# Replacements in a minibinder against the enamine deaminase RidA

The binder covers a surface of RidA, an enamine deaminase from Pseudomonadota, made mostly of β-strands, with adjoining loops and a lysine from a helix. Small and aliphatic side chains provide a nonpolar floor, alongside several charged groups and an exposed strand edge.

Target sequence: MIERHIPTPIMHRAVRANGLIFFGGITADDSSADMAGQTQQVLAKLERYLAELGSDKSKVVAATLYVTDLGQKKAMNEVWTQWFGAEFLPARATLGVSDLGEGTLLELVATAEA

Starting binder, 65 residues: SAEEQDEEIIVQYAVVQGLLRAFAAGEKKVKVYKDNDPNDKPTTYKRKDVPAVLRRLLRLIRRRQ

Structure prediction before any mutation:
Amino acid sequence: MIERHIPTPIMHRAVRANGLIFFGGITADDSSADMAGQTQQVLAKLERYLAELGSDKSKVVAATLYVTDLGQKKAMNEVWTQWFGAEFLPARATLGVSDLGEGTLLELVATAEA
Amino acid sequence: SAEEQDEEIIVQYAVVQGLLRAFAAGEKKVKVYKDNDPNDKPTTYKRKDVPAVLRRLLRLIRRRQ
């Protein structure tokens, strides 16, 4: 059974299928923040979406990060590792891209267990 | 270990998906960190590299079986 959660006009932010939750791309609402601030906002959104689907950060298995400035990856990682803690860090890849629009410094695509 | 192999598969899958998205969006080169790598060295990919990246994913899956 496919369950679609957290609707927007053009997508659902979370889809549950076969014991997994697939999250749509997550970006900061305030793109005027620096990398640390935008990472905090992204993780706060992930936390809320996980909770709404009955999951939590210990069940995040995979993450792909798209960033526009890889020189800021260290700042992102400080926030990321503090938030997850060493025990719950998911498998992760980080890709440098040219643009994410509107001052956005990172976008997270994540998959969690339900 | 089986856990390390599973993590490597998951990260390689993330790389494949990310490259496909980035190249479809018009990127000419994409620098990628496999964040399960303790050396933290990036690899720069071009569109022509995608078949080899995919073949590596398939090889990792076969080894796990």

All structures and outcomes here come from computation, not from measurement in an assay.

In the starting model, the binder's first helix lies across target Ala62, Ala91 and Tyr66, while its first strand pairs with the backbone of target Thr94 and Gly96. Binder loops reach target Ser98 at one end of that strand, and Lys73 and Arg92 at the other. Each round alters the running best, initially the starting design, and is compared with it. All replacements are in the binder.

Round 1. Glutamine 17 to tyrosine and glycine 18 to isoleucine give a large predicted loss. Both original residues sit in the first helix and brush target Tyr66, with Gly18 also near target Leu95. The variant has no reliable placement, so its contacts are unknown, but larger side chains may hold the helix off the sheet. The starting design stands.

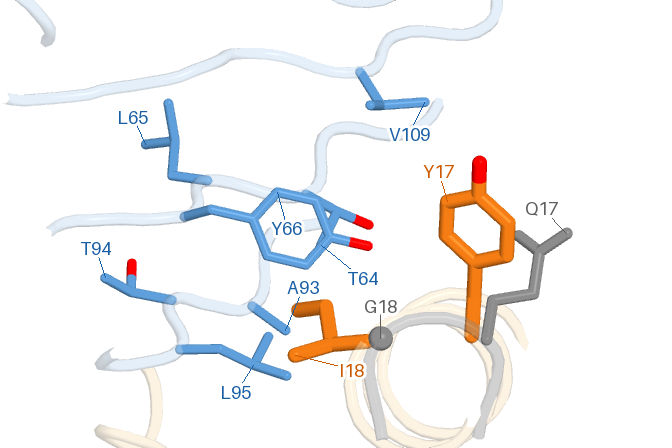
Glycine 18 to isoleucine and glutamine 17 to tyrosine, laid onto the earlier pose, with old side chains gray, new ones orange and target residues, including Tyr66 and Leu95, blue. Dashes in these pictures mark polar contacts in a single prediction; the text goes by what most predictions agree on, which may be fewer bonds.

Round 2. Glutamate 7 to lysine, alanine 14 to histidine, arginine 21 to glycine and glutamate 27 to leucine together bring a large predicted loss. Previously, binder Glu7 rests on target Ala91, and binder Ala14 grazes target Thr64 and Ala93. No dependable complex emerges afterward. Glycine cannot reproduce the salt bridge from binder Arg21 to target Glu107, nor leucine the side-chain hydrogen bonding from binder Glu27 to target Ser98, and either could matter.

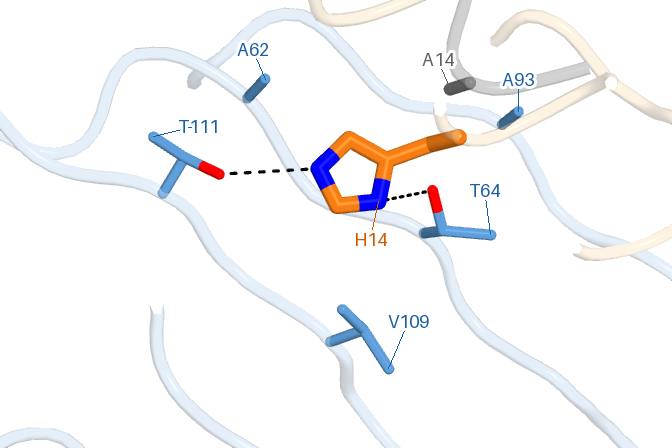
Alanine 14 to histidine, beside target Ala62, Thr64 and Ala93.

Round 3. Glycine 18 to lysine is paired with glutamate 27 to leucine, and the predicted loss is large. The binder's position becomes uncertain. Plausibly, a long, charged lysine fits poorly beside target Tyr66 and Leu95, while leucine leaves target Ser98 without its polar partner.

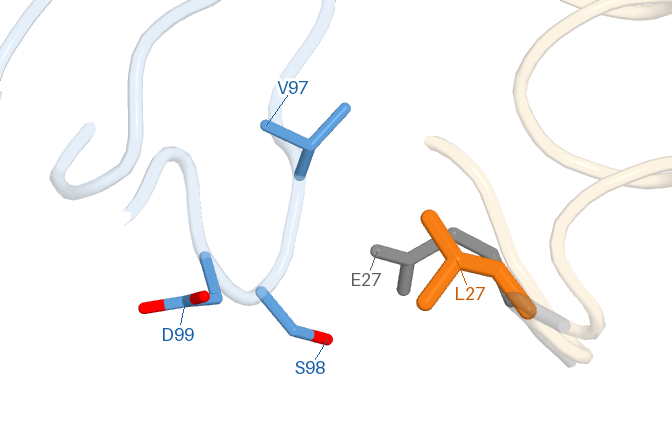
Glutamate 27 to leucine, laid onto the earlier pose near target Val97, Ser98 and Asp99.

Round 4. Valine 11 to isoleucine, alanine 14 to proline, valine 15 to isoleucine and proline 38 to aspartate produce a steep predicted loss. The three helix positions originally lie over target Ala91, Thr64 and Ala93, whereas loop residue 38 has no lasting target contact. The new arrangement is unresolved. Proline at 14 is a reasonable suspect, since it lacks the backbone amide hydrogen that a helix needs.

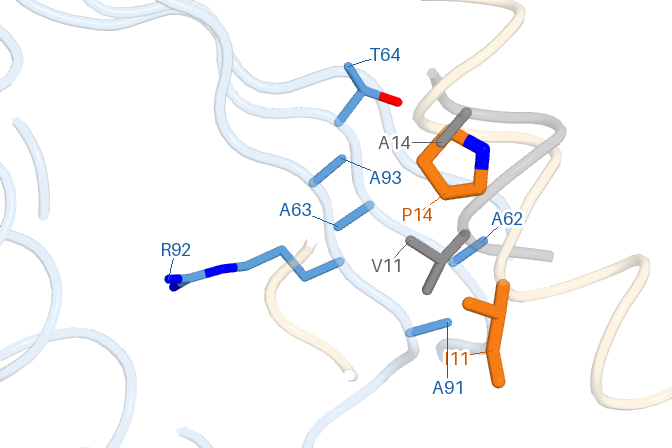
Alanine 14 to proline and valine 11 to isoleucine, with target Ala62, Thr64, Ala91 and Ala93.

Round 5. Glutamine 17 to tyrosine, now with leucine 19 to isoleucine, results in a large predicted loss. The original helix residues only skim target Tyr66 and Leu95, respectively, and the variant cannot be placed reliably, so contacts explain little. Tyrosine at 17 is shared with round 1, hinting that its bulky ring is unwelcome.

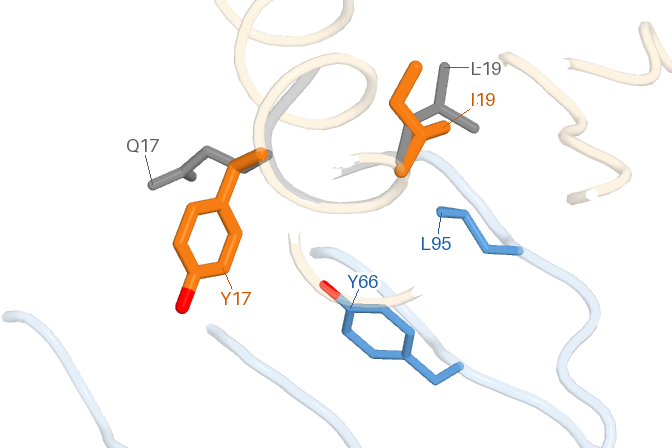
Glutamine 17 to tyrosine and leucine 19 to isoleucine, near target Tyr66 and Leu95.

Round 6. Isoleucine 10 to phenylalanine and asparagine 36 to tyrosine lead to a large predicted loss. Binder Ile10 sits against target Ala62 and Ala91; phenylalanine keeps Ala62 but trades Ala91 for Val61. Loop position 36 loses a faint contact with target Arg92. A new hydrogen bond from the backbone of binder Ala14 to target Thr64 does not compensate. The ring may be too large to settle between the two alanines.

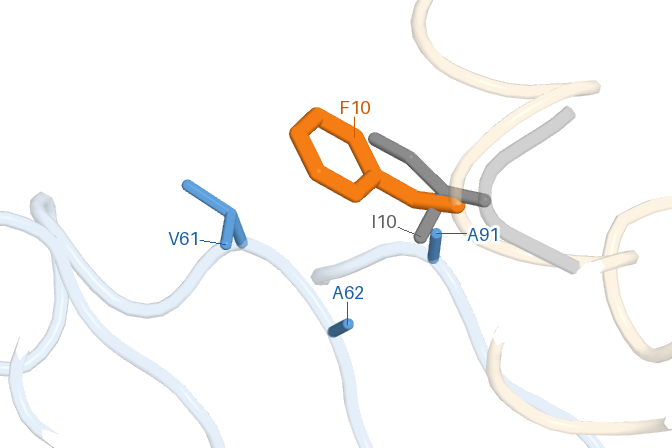
Isoleucine 10 to phenylalanine, with target Val61, Ala62 and Ala91.

Round 7. Glutamate 27 to aspartate and lysine 34 to alanine yield a predicted gain, and the variant becomes the running best. In the loop, Asp27 keeps the hydrogen bonds to the backbone and side chain of target Ser98, while giving up glutamate's packing against Val97 and Ser98. Strand position 34 grazes target Arg92 before and after. The shorter acid may hold the same bonds with less flexibility, or removing lysine may ease repulsion near that arginine.

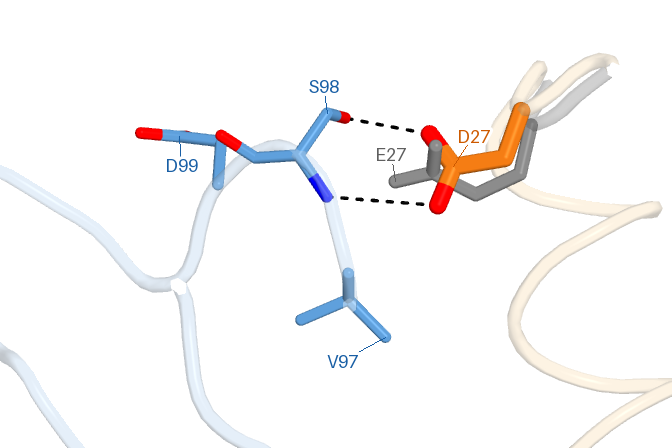
Glutamate 27 to aspartate, beside target Val97, Ser98 and Asp99.

Round 8. With valine 32 to phenylalanine and tyrosine 33 to phenylalanine, a large predicted loss follows. In the running best, binder Val32 leans on target Leu95, and binder Tyr33 lies against target Leu70 and Lys73 while pairing its backbone with Thr94. The variant yields no trustworthy complex. A ring at 32 may disturb the strand pairing, although the missing hydroxyl at 33 could also contribute.

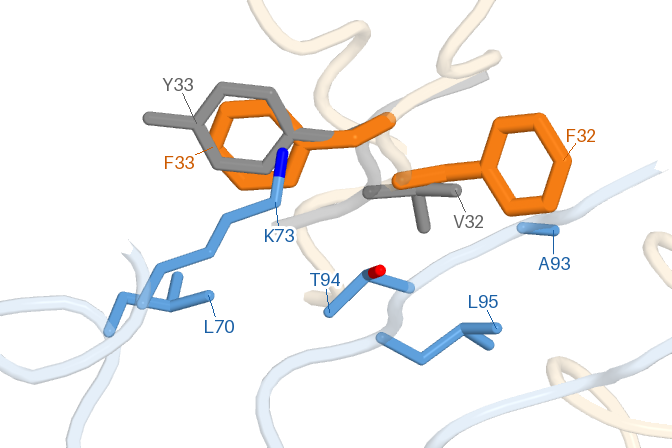
Valine 32 and tyrosine 33, each to phenylalanine, with target Leu70, Lys73, Thr94 and Leu95.

Round 9. Glutamate 4 to aspartate, glutamate 7 to arginine, valine 11 to isoleucine and aspartate 27 to glutamate give a predicted loss. Position 4 stays clear of the target. Binder Arg7 gains a hydrogen bond to the backbone of target Pro90, and binder Glu27 regains packing against target Val97 and Ser98. However, position 11 loses contact with target Arg92, and binder Asp35 with target Ala93. The added contacts evidently do not offset the other changes.

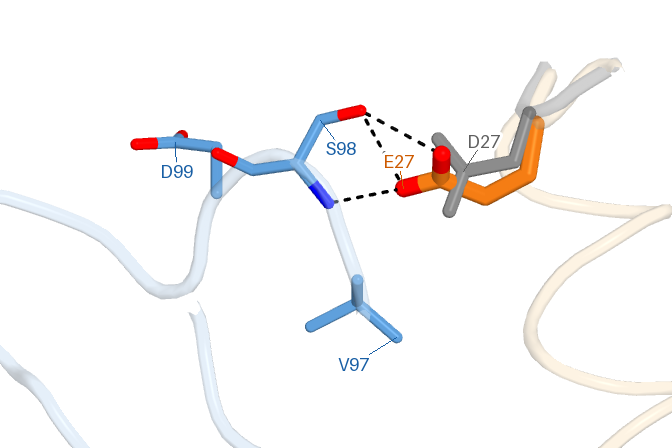
Aspartate 27 to glutamate, beside target Val97, Ser98 and Asp99.

Round 10. Glycine 18 to phenylalanine and arginine 21 to methionine cause a large predicted loss. Binder Arg21 normally lies on target Tyr66 and pairs with target Glu107; the variant's contacts cannot be established. Methionine keeps a long side chain but lacks the charge for a salt bridge, and phenylalanine may crowd target Tyr66 and Leu95.

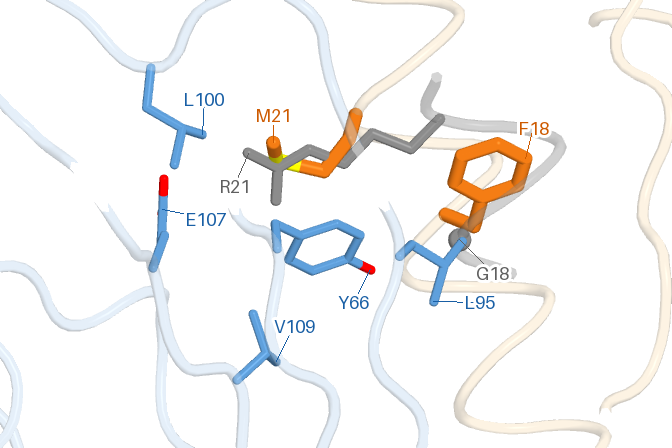
Arginine 21 to methionine and glycine 18 to phenylalanine, with target Tyr66, Leu95 and Glu107.

Round 11. Glycine 18 to leucine, leucine 19 to glutamine, aspartate 27 to tyrosine and aspartate 35 to tryptophan amount to a heavy predicted loss. Binder Asp35 forms salt bridges with target Lys73 and Arg92 and hydrogen bonds with Thr94, a setting that a bulky, neutral tryptophan seems unlikely to suit. The other replacements alter residues facing target Tyr66, Leu95 and Ser98, and without a reliable placement the causes remain entangled.

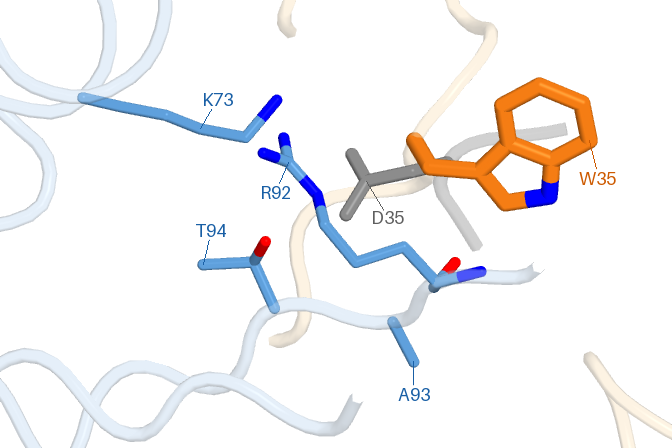
Aspartate 35 to tryptophan, laid onto the earlier pose among target Lys73, Arg92 and Thr94.

Round 12. Isoleucine 10 to leucine and glutamine 17 to threonine bring a predicted gain, and both are carried forward. Binder Leu10 covers target Ala62 and Ala91 as isoleucine does, and position 17 still only brushes target Tyr66. These unchanged contacts do not explain the gain. Leucine's shape or its greater preference for helices may help, as may the smaller residue at 17.

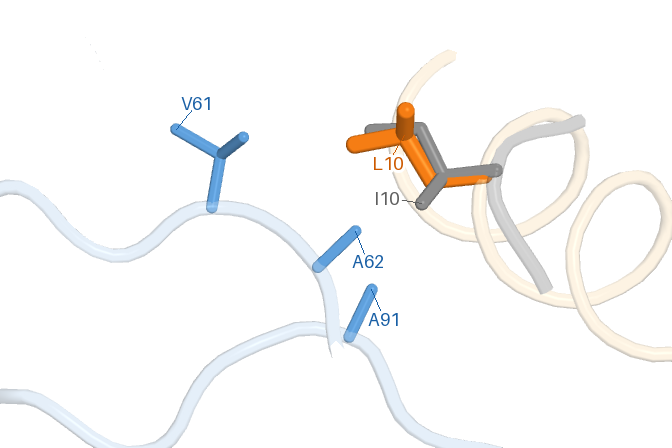
Isoleucine 10 to leucine, with target Val61, Ala62 and Ala91.

Round 13. Valine 15 to leucine accompanies aspartate 27 to methionine, for a large predicted loss. Binder Val15 has only a glancing contact with target Ala93, and the variant's position is uncertain. Methionine cannot match aspartate's hydrogen bonds to target Ser98, a possible cause consistent with the rounds that put leucine or tyrosine there.

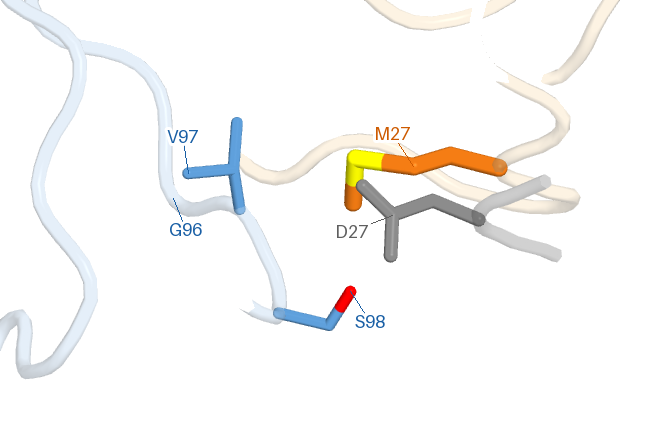
Aspartate 27 to methionine, near target Gly96, Val97 and Ser98.

Round 14. Leucine 10 to methionine and leucine 19 to methionine produce a large predicted loss. Binder Met10 retains target Ala62 and Ala91 and adds Val61, while position 19 still skims target Leu95. The contacts hardly account for so large an effect. Methionine's flexibility may carry a cost, and, as with phenylalanine, reaching Val61 brings no evident benefit.

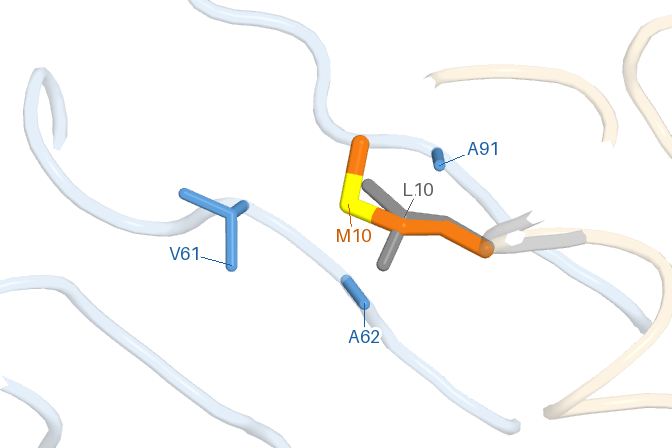
Leucine 10 to methionine, with target Val61, Ala62 and Ala91.

Round 15. Alanine 14 to leucine, valine 16 to tyrosine, lysine 48 to serine and leucine 54 to arginine give a predicted gain, and all four enter the running best. Where binder Ala14 only grazes target Ala63, Thr64 and Ala93, Leu14 settles against target Ala62 and Arg92. Position 16, and positions 48 and 54 in the second helix, make no persistent target contact before or after. Leucine plausibly fills spare room while preserving the helix, though the others may contribute through the binder's fold.

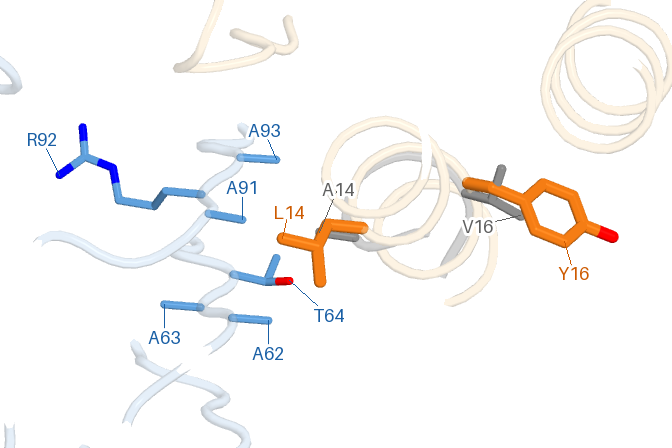
Alanine 14 to leucine and valine 16 to tyrosine, with target Ala62, Thr64, Arg92 and Ala93.

Round 16. Alanine 22 to proline and aspartate 27 to glutamate result in a large predicted loss, and neither is kept. Binder Ala22 lightly touches target Val97 beforehand; the variant has no dependable placement. Glutamate at 27 can bond to target Ser98 in earlier models, so distortion of the first helix by proline seems the likelier main cause.

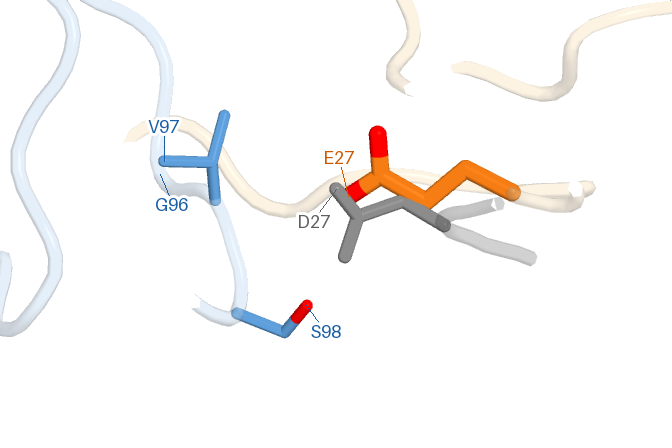
Aspartate 27 to glutamate, laid onto the earlier pose near target Gly96, Val97 and Ser98.

The overall best is the design from round 15, which also carries the replacements from rounds 7 and 12. It shows a large predicted gain over the start, and its interface is modelled with confidence.

Final binder: SAEEQDEEILVQYLVYTGLLRAFAAGDKKVKVYADNDPNDKPTTYKRSDVPAVRRRLLRLIRRRQ

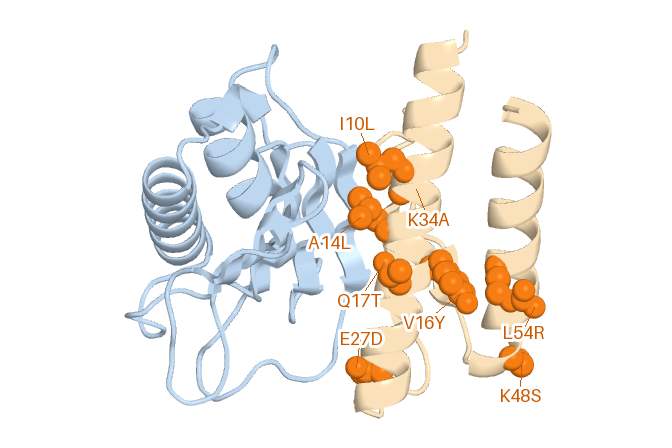
The whole final complex, with the target pale blue, the binder pale orange and side chains that differ from the start as orange spheres.

Along the first helix, the predictions favor medium aliphatic side chains: binder Leu10, Val11 and Leu14 over target Ala62, Ala91 and Arg92. Farther along, they favor a compact Thr17, retention of Gly18, and Arg21 to span target Tyr66 and Glu107. In the binder's strand, Val30 and Val32 cover target Leu95, while Lys31 and Tyr33 lie against target Leu70 and pair with the backbone of Gly96 and Thr94. The preferred loop residues are short acids: binder Asp27 for target Ser98, binder Asp35 for target Lys73, Arg92 and Thr94, and binder Asp40 for target Lys73.

The predictions disfavor designs with proline inside the first helix, a large residue at 18, phenylalanine or methionine at 10, an aromatic ring at 17 or 32, a substitute for Leu19, or loss of the charge at 21, 27 or 35. Because every round combines replacements, each preference at a single position remains an inference.